Mutating a minibinder against an AsnC family transcriptional regulator

The target is an AsnC family transcriptional regulator, with this sequence: MADEEIASDTEYESAVENDDGVDIDSIDEGVLFALQRDARKVTINEIAEYVDVSPSTVRNRIDNMEEEGVIEGYEPKINYEKAGFSLRLLFICTADPNDRTNVASDVLDIVGVVNVIEMITSENNLYIETIATGTGDLIRLTNELNEYGLNVHSSEIITKNYSQPWGHFKQDISQ

The starting minibinder is: GMSKRQLLQIASVLMNVALYKAERSGDEELYDAVESAFEQLEEIVEDVDDDDEEIEEVAEQIMDMFESVIEEFERRNQ

The predicted pose of the binder on its target:
Amino acid sequence: MADEEIASDTEYESAVENDDGVDIDSIDEGVLFALQRDARKVTINEIAEYVDVSPSTVRNRIDNMEEEGVIEGYEPKINYEKAGFSLRLLFICTADPNDRTNVASDVLDIVGVVNVIEMITSENNLYIETIATGTGDLIRLTNELNEYGLNVHSSEIITKNYSQPWGHFKQDISQ
Amino acid sequence: GMSKRQLLQIASVLMNVALYKAERSGDEELYDAVESAFEQLEEIVEDVDDDDEEIEEVAEQIMDMFESVIEEFERRNQ
């Protein structure tokens, strides 16, 4: 088994990933991959073994990515239906482009809004995920969105959400 | 006042939830009845004038329809 070929492949992938002058490298990517799989249960030592560095290096990389905003936070993935909340709705809205970013932040103050996705388009540019706890919430949510100046184009019921770590972060060469 | 546009938005939200609950009940007759009733209400909304009194009367019809569906769903499943 040729160690030089393995090292060469690793160096090539690292150089491509650092090509853009970004602050993260292949070690950071492996840390992100491990955290995306299970940020709550993975240990610093397990991450350090995965990316072949010291635990102190892993801690520093996580701290740096948090300070730079590469890691924006940590949250559990929740199955709302099993938690007793079966009405998860996606409101597809249009905000005035001049106000879109401010409105996106402000609608998080609406009781029941749990996620807002901002799009670059001039129409259908805010996707607002809500949890309704009763029938009165449906009317209230619609009215409050309109009060922020949004045009509610449609509402969709969210049944399932599927996600996985981004495979680009996976470290393929480990011996 | 509520606008005709806002009335259509509310009707659509309530219809989607009512149909969702009817689908989960497994009662195909209820689902078809709810779908037909809301389609008729949407036609009424589209034909309403921008008169505040007419809009509010139709809004009450939509609310009564929605509440009736929810009560029927709860009666059959509780």

All structures and binding effects described here are computed estimates that would need confirming by experiment.

When R5L, N16H and V17I are introduced into the starting design, the predicted complex is weaker. All three sit on the binder's first helix. Originally, Arg5 hydrogen-bonds to target Asn151, Asn16 bonds to the backbone of target Ser155, and Val17 rests against target Leu87 and Leu138. The variant cannot be placed reliably, so its contacts are unknown. A leucine side chain cannot replace arginine's hydrogen bond, which may be part of the cost.

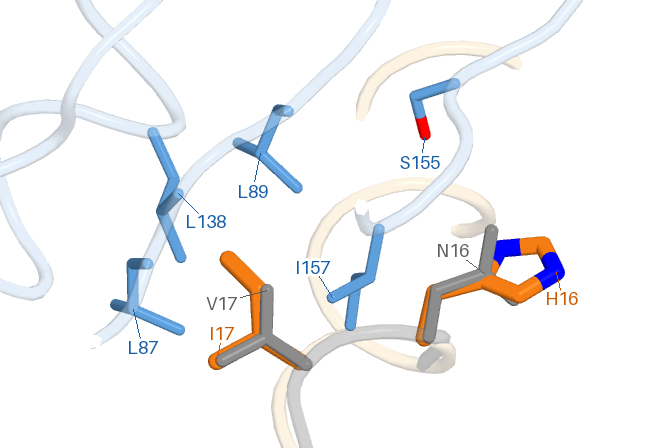
V17I and N16H laid onto the earlier pose near target Leu87, Leu138 and Ser155, with old side chains gray, new ones orange and target residues blue. The close-ups each come from a single predicted structure, whose polar contacts are dashed; the discussion ignores those that don't recur across predictions.

In trial 2, the R5H, Q6E, N16S variant is predicted to bind less strongly than the current lead, still the starting design. Binder Gln6 only grazes target Asn146, so it has little contact to lose. Histidine and serine are shorter than the residues they replace and might fall short of target Asn151 and Ser155, though the modelled pose is too uncertain to show this.

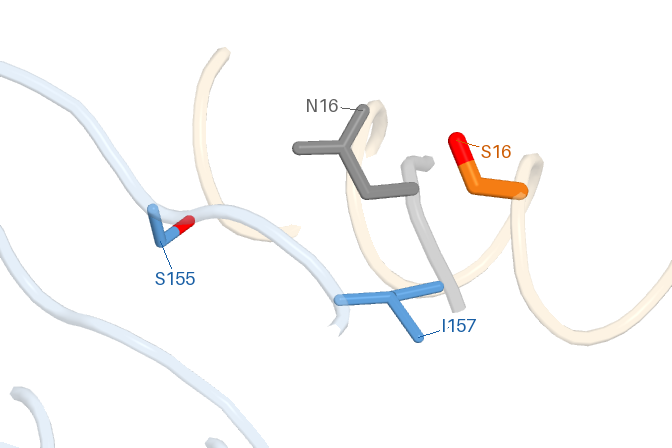
N16S on the binder, with target Ser155 and Ile157.

If Q9V and I70Q are introduced, as in trial 3, the predicted verdict is impaired binding. Binder Gln9 hydrogen-bonds to target Asn146, Asn151 and the backbone of Val152, whereas Ile70, on the binder's third helix, just brushes target Thr135. No dependable pose emerges. Valine has no polar group to continue those bonds, making it the likelier culprit, but the two mutations are not separated.

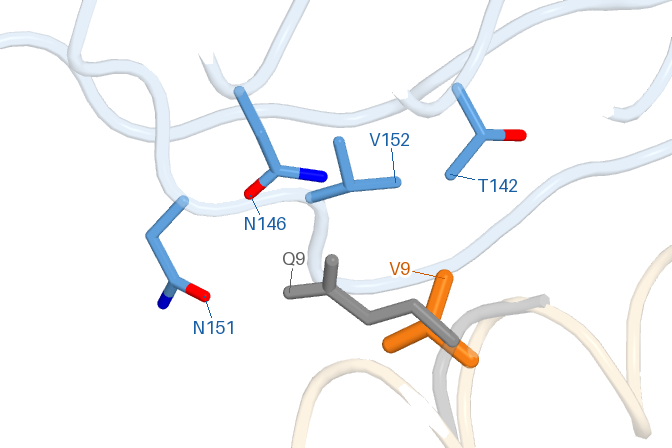
Q9V overlaid on the earlier pose, with target Asn146, Asn151 and Val152.

Trial 4's Q9E, Y20R and F66S are expected to leave binding about as strong as in the current lead. They alter the binder's hydrogen-bonding Gln9 and remove two of its rings, Tyr20 against target Ile157 and Phe66 against target Thr135. Glutamate at least keeps glutamine's shape, but with the variant's placement unresolved, the contacts do not explain why so much change is tolerated.

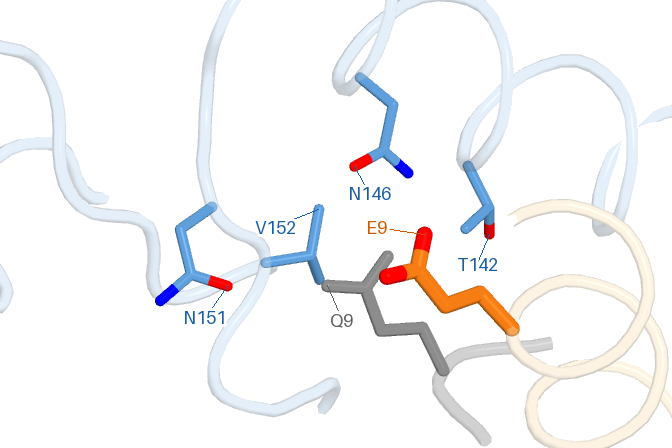
Q9E overlaid on the earlier pose, with target Thr142, Asn146, Asn151 and Val152.

The trial 5 variant, R5Q with M63Y and F66M, is classed as lowering predicted affinity. Besides shortening the residue that reaches target Asn151, it changes the third helix where Met63 meets target Ile139 and Phe66 meets target Thr135. A rigid tyrosine may fit poorly where a flexible methionine lay, although there is no trustworthy pose to check.

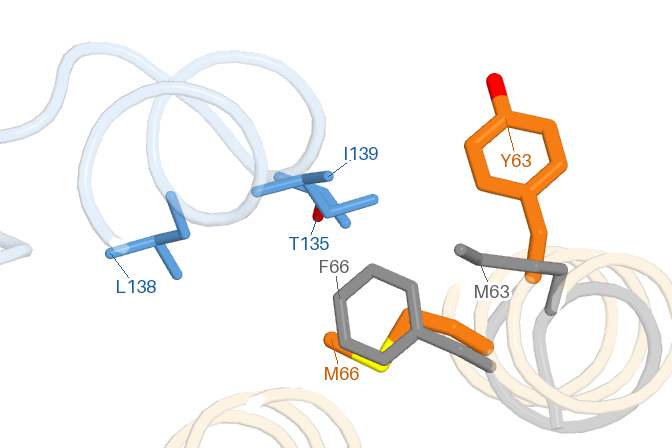
F66M and M63Y, with target Thr135, Leu138 and Ile139.

When N16R and V17Q are introduced in trial 6, the modelled complex is weaker, and the starting design remains the current lead. The new geometry is uncertain. Arginine may be too long to reproduce Asn16's bond to the target Ser155 backbone, and glutamine brings a polar amide to where Val17 lay on the hydrophobic target residues Leu87 and Leu138.

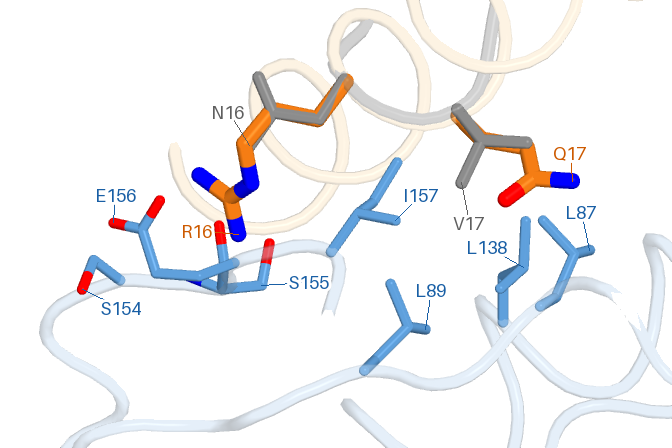
V17Q and N16R overlaid on the earlier pose, with target Leu87, Leu138 and Ser155.

In trial 7, the R5K, A59F variant is predicted to bind more strongly, and it becomes the current lead. Binder Lys5 keeps the hydrogen bond to target Asn151. On the third helix, Phe59 reaches target Ile139, where alanine had no lasting contact. Elsewhere, binder Val13 picks up target Phe91, while binder Gln9 gives up its bond to target Asn151. Added hydrophobic contact is a plausible reason for the gain, but neither mutation can be credited alone.

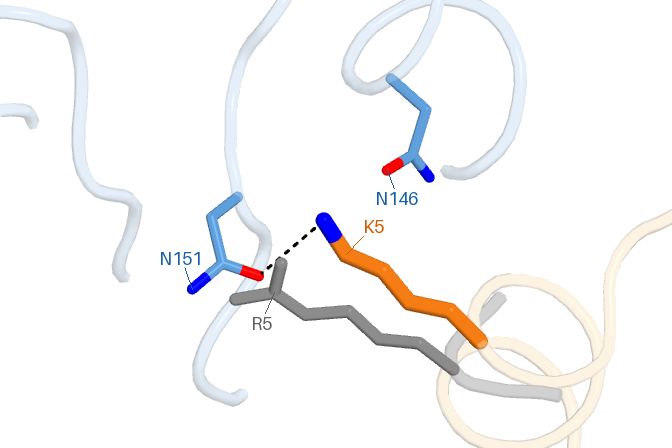
R5K, with target Asn146 and Asn151.

If Q6F and E57A are added, as in trial 8, the computed verdict is improved binding, and both carry forward. Binder Gln6 only skimmed target Asn143 and Asn146, whereas Phe6 lies against Thr142 and Asn143 on that target helix. Even polar residues offer surface for a ring to cover. Binder position 57 makes no consistent contact before or after. The new packing may outweigh the loss of Val13's contact with target Phe91 and Phe59's with target Ile139, though removing Glu57's charge could also matter.

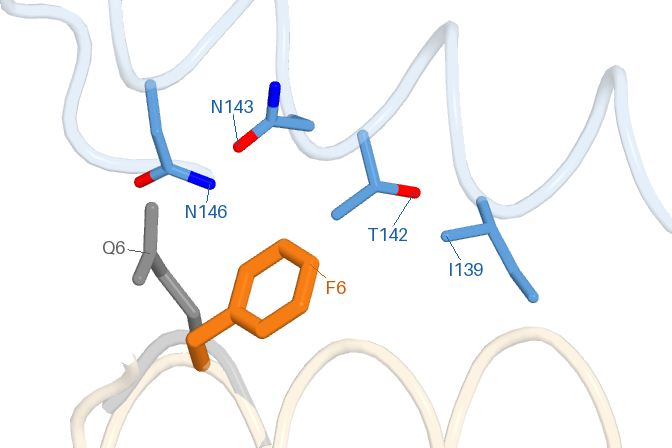
Q6F, with target Ile139, Thr142, Asn143 and Asn146.

Trial 9's I10L and L14M are expected to leave the binder about as potent at binding as the current lead, and are not kept. Leu10 holds on to target Ile139 but loses isoleucine's contact with target Thr142. Met14 retains leucine's contact with target Leu138 and extends to Ile139 beside it. This looks like an even trade among hydrophobic side chains of similar size.

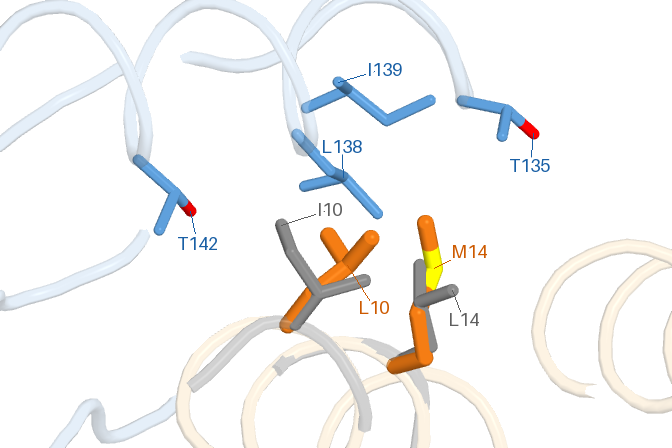
L14M and I10L, with target Leu138, Ile139 and Thr142.

The trial 10 variant, Q9S with I10L and V13N, comes out as sharply lowering predicted affinity. It has no well-defined pose. Since I10L was just tolerated, suspicion falls on the other two. Serine is probably too short to bridge target Asn146 and the Val152 backbone as binder Gln9 does, and asparagine puts a polar group where binder Val13 touched target Leu138.

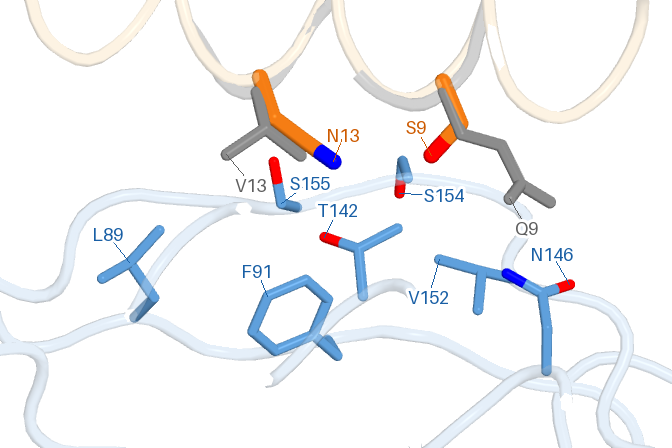
V13N and Q9S overlaid on the earlier pose, with target Leu89, Phe91, Asn146 and Val152.

When Q9E, I10L and I70L are introduced in trial 11, the predicted complex is tighter, and all three enter the current lead. Binder Glu9 preserves the bonds to target Asn146 and the Val152 backbone, and also rests against that valine. Binder Lys5 gains bonds to target Asn146 and the Leu150 backbone and lies along target Asn151. Leu10 covers target Ile139 and Thr142 as isoleucine did, and Leu70 comes just within reach of target Thr135. Glutamate, one helical turn from Lys5, may help orient it. Both Q9E and I10L appeared earlier in neutral combinations, so any benefit may depend on their neighbors.

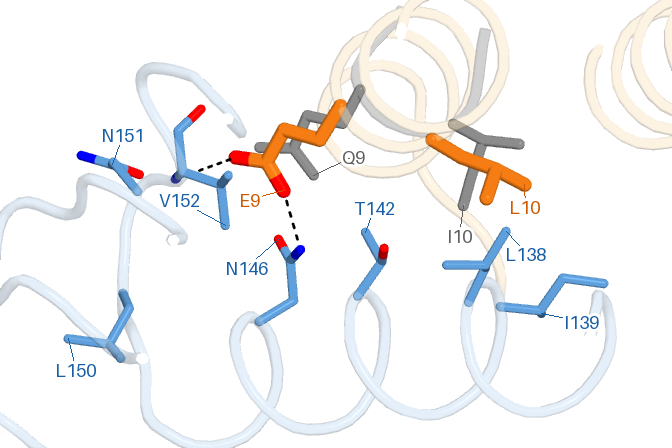
Q9E and I10L, with target Ile139, Thr142, Asn146, Leu150 and Val152.

In trial 12, the L14H, N16Q, F66Y variant is predicted to bind far less strongly than the current lead. Beforehand, binder Leu14 sits on target Leu138, Asn16 bonds to both the backbone and side chain of target Ser155, and Phe66 meets target Thr135. The new contacts cannot be assigned. A polar histidine may suit the leucine surface poorly, and glutamine's extra methylene could push its amide out of register.

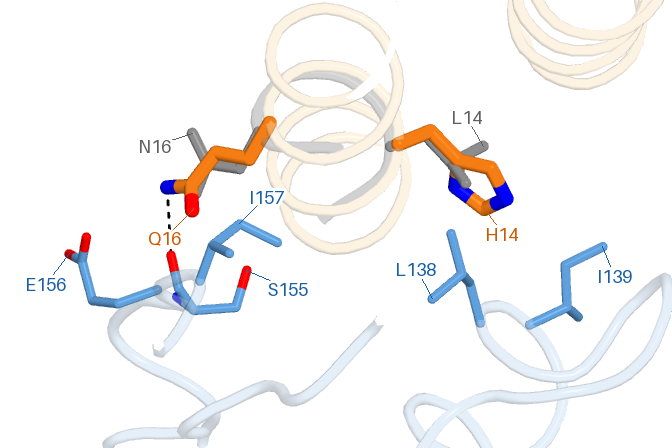
N16Q and L14H, with target Leu138, Ile139 and Ser155.

If F6L, E9H and V13Y are introduced, as in trial 13, the predicted verdict is severe impairment. The binder loses the ring over target Thr142 and Asn143 and the carboxylate bonded to target Asn146 and Val152. Tyrosine also adds bulk and a hydroxyl where Val13, in the current lead, meets target Phe91 and Leu138. Any of these could hurt, and no reliable pose distinguishes them.

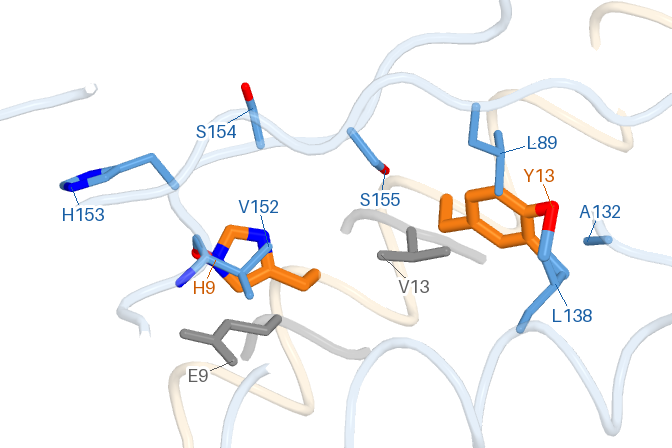
V13Y and E9H, with target Leu89, Leu138, Val152 and Ser155.

Trial 14's S12K and F66Y are expected to leave binding essentially unchanged, so the current lead stands. Binder position 12 only grazes target Ser155 as either serine or lysine, and Tyr66 sits on target Thr135 as phenylalanine did. The added hydroxyl seems tolerated, which points toward L14H or N16Q as the trouble in trial 12.

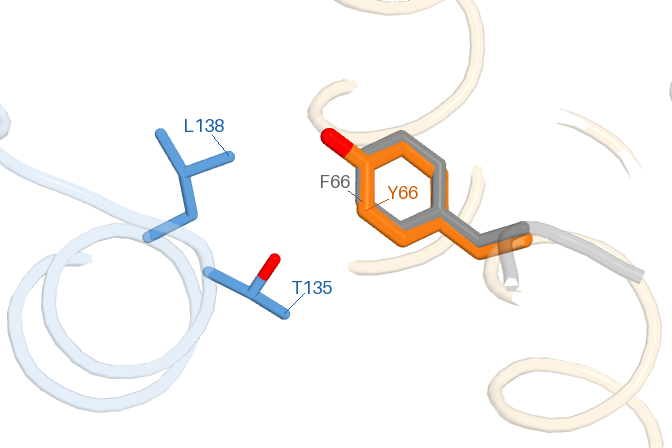
F66Y, with target Thr135 and Leu138.

The trial 15 variant, Y20L with M63V, is classed as reducing predicted affinity. Binder Tyr20 spans target Leu87 and Ile157, but leucine reaches only Ile157, and binder Lys5 loses its bond to target Asn146. Val63 still contacts target Ile139, while binder Phe59 and Phe66 gain contacts with target Ile139 and Leu138, respectively. With the third helix still well engaged, the loss of the broad ring at position 20 seems the likelier cause.

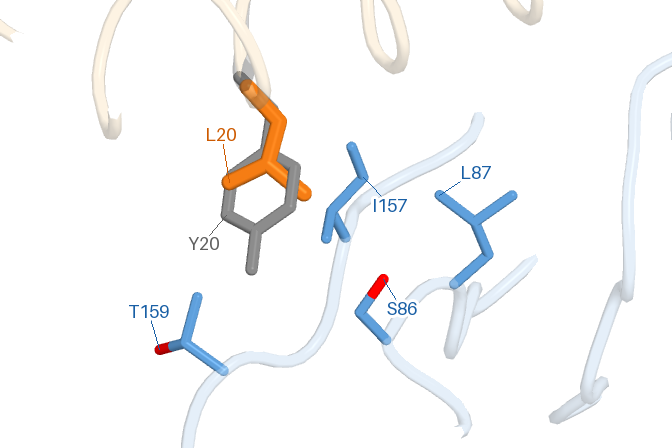
Y20L, with target Ser86, Leu87, Ile157 and Thr159.

When V13L and M15R are introduced in trial 16, the modelled complex is tighter, and this becomes the current lead. Binder Leu13 keeps valine's contacts with target Phe91 and Leu138 and extends to Leu89 and Ser155 on the target's strands. Binder Phe66 gains target Leu138, while Asn16 loses its bond to the target Ser155 side chain but keeps the backbone one. Neither Met15 nor Arg15 engages the target steadily, so fuller packing by leucine is the natural reading, though an indirect effect of arginine remains possible.

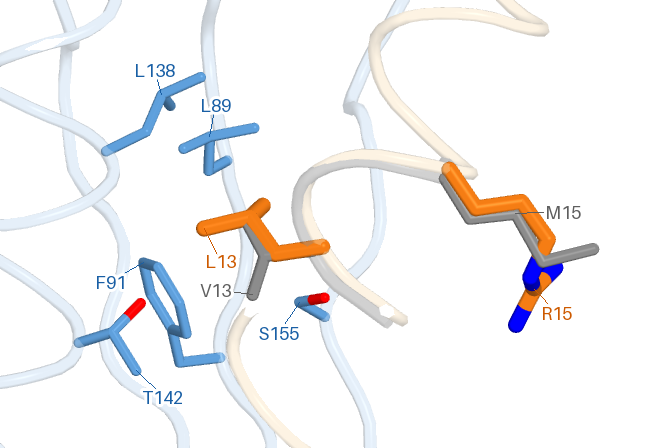
V13L and M15R, with target Leu89, Phe91, Leu138 and Ser155.

In trial 17, the L10W, N16D variant is predicted to bind much less strongly than the current lead. Its placement is uncertain, leaving only chemical arguments. Tryptophan may be too large for the spot where binder Leu10 meets target Ile139. Aspartate matches asparagine in size but is charged and lacks its hydrogen-bond donor, which could spoil the bond to the target Ser155 backbone.

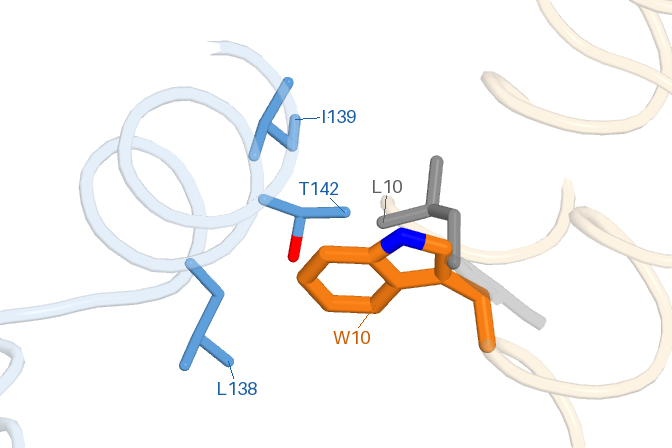
L10W, with target Leu138, Ile139 and Thr142.

If M63V and F73L are introduced, as in trial 18, the computed verdict is improved binding, and both are kept. Binder Met63 lay against target Ile139, whereas Val63 only skims it and target Thr135. Binder position 73 has no stable contact either way. The gains appear at other binder residues: Leu10 meets target Thr142, Phe59 returns to target Ile139, and Glu67 hydrogen-bonds to target Thr135. Smaller side chains may let the helices settle differently on the target. The result also supports Y20L as the liability in trial 15.

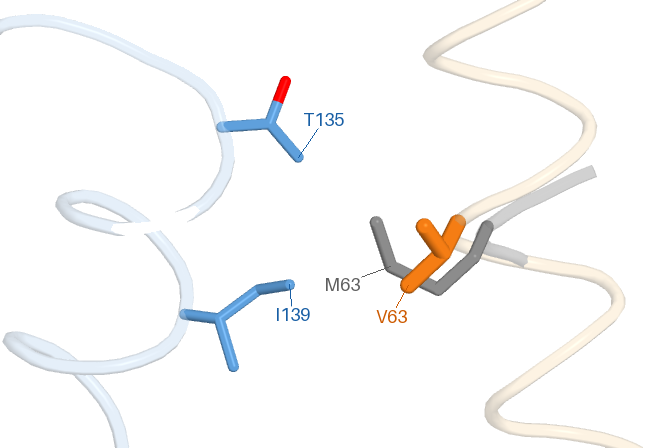
M63V, with target Thr135 and Ile139.

This design is the best of the run and is predicted to bind far better than the start, with a confidently modelled interface. It carries R5K, Q6F, Q9E, I10L, V13L, M15R, E57A, A59F, M63V, I70L and F73L.

Its sequence is: GMSKKFLLELASLLRNVALYKAERSGDEELYDAVESAFEQLEEIVEDVDDDDEEIEAVFEQIVDMFESVLEELERRNQ

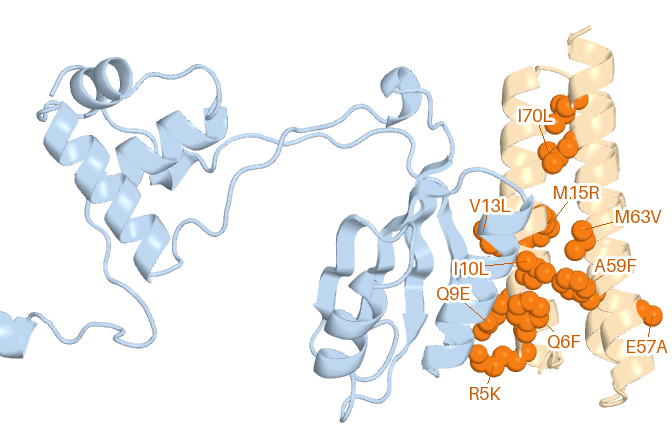
The whole final complex, with the target pale blue, the binder pale orange and side chains that differ from the start as orange spheres.

The predictions favor a binder whose first helix presents a hydrophobic middle with polar anchors on either side. At one end, Lys5 and Glu9 hydrogen-bond to target Asn146 and the backbones of target Leu150 and Val152, while Phe6 covers target Thr142 and Asn143. In the middle, binder Leu10, Leu13, Leu14 and Val17 supply moderately sized aliphatic side chains for the target surface formed by Leu87, Leu89, Phe91, Leu138 and Ile139. Beyond them, binder Asn16 bonds to the target Ser155 backbone, Tyr20 spans target Leu87 and Ile157, and Arg24, never varied, forms a salt bridge with target Glu81. The third helix supports these with Phe59, Phe66 and Glu67 over target Thr135, Leu138 and Ile139, and it accepts valine at 63 or tyrosine at 66.

Because the mutations came in groups, the cautions are inferences. On the binder, the predictions disfavor polar residues at 13, 14 and 17, large aromatics at 10 and 13, short side chains at 9, and leucine in place of Tyr20. They favor keeping a long, positively charged residue at 5 and asparagine at 16, since every variant that gave up either was predicted to bind more weakly.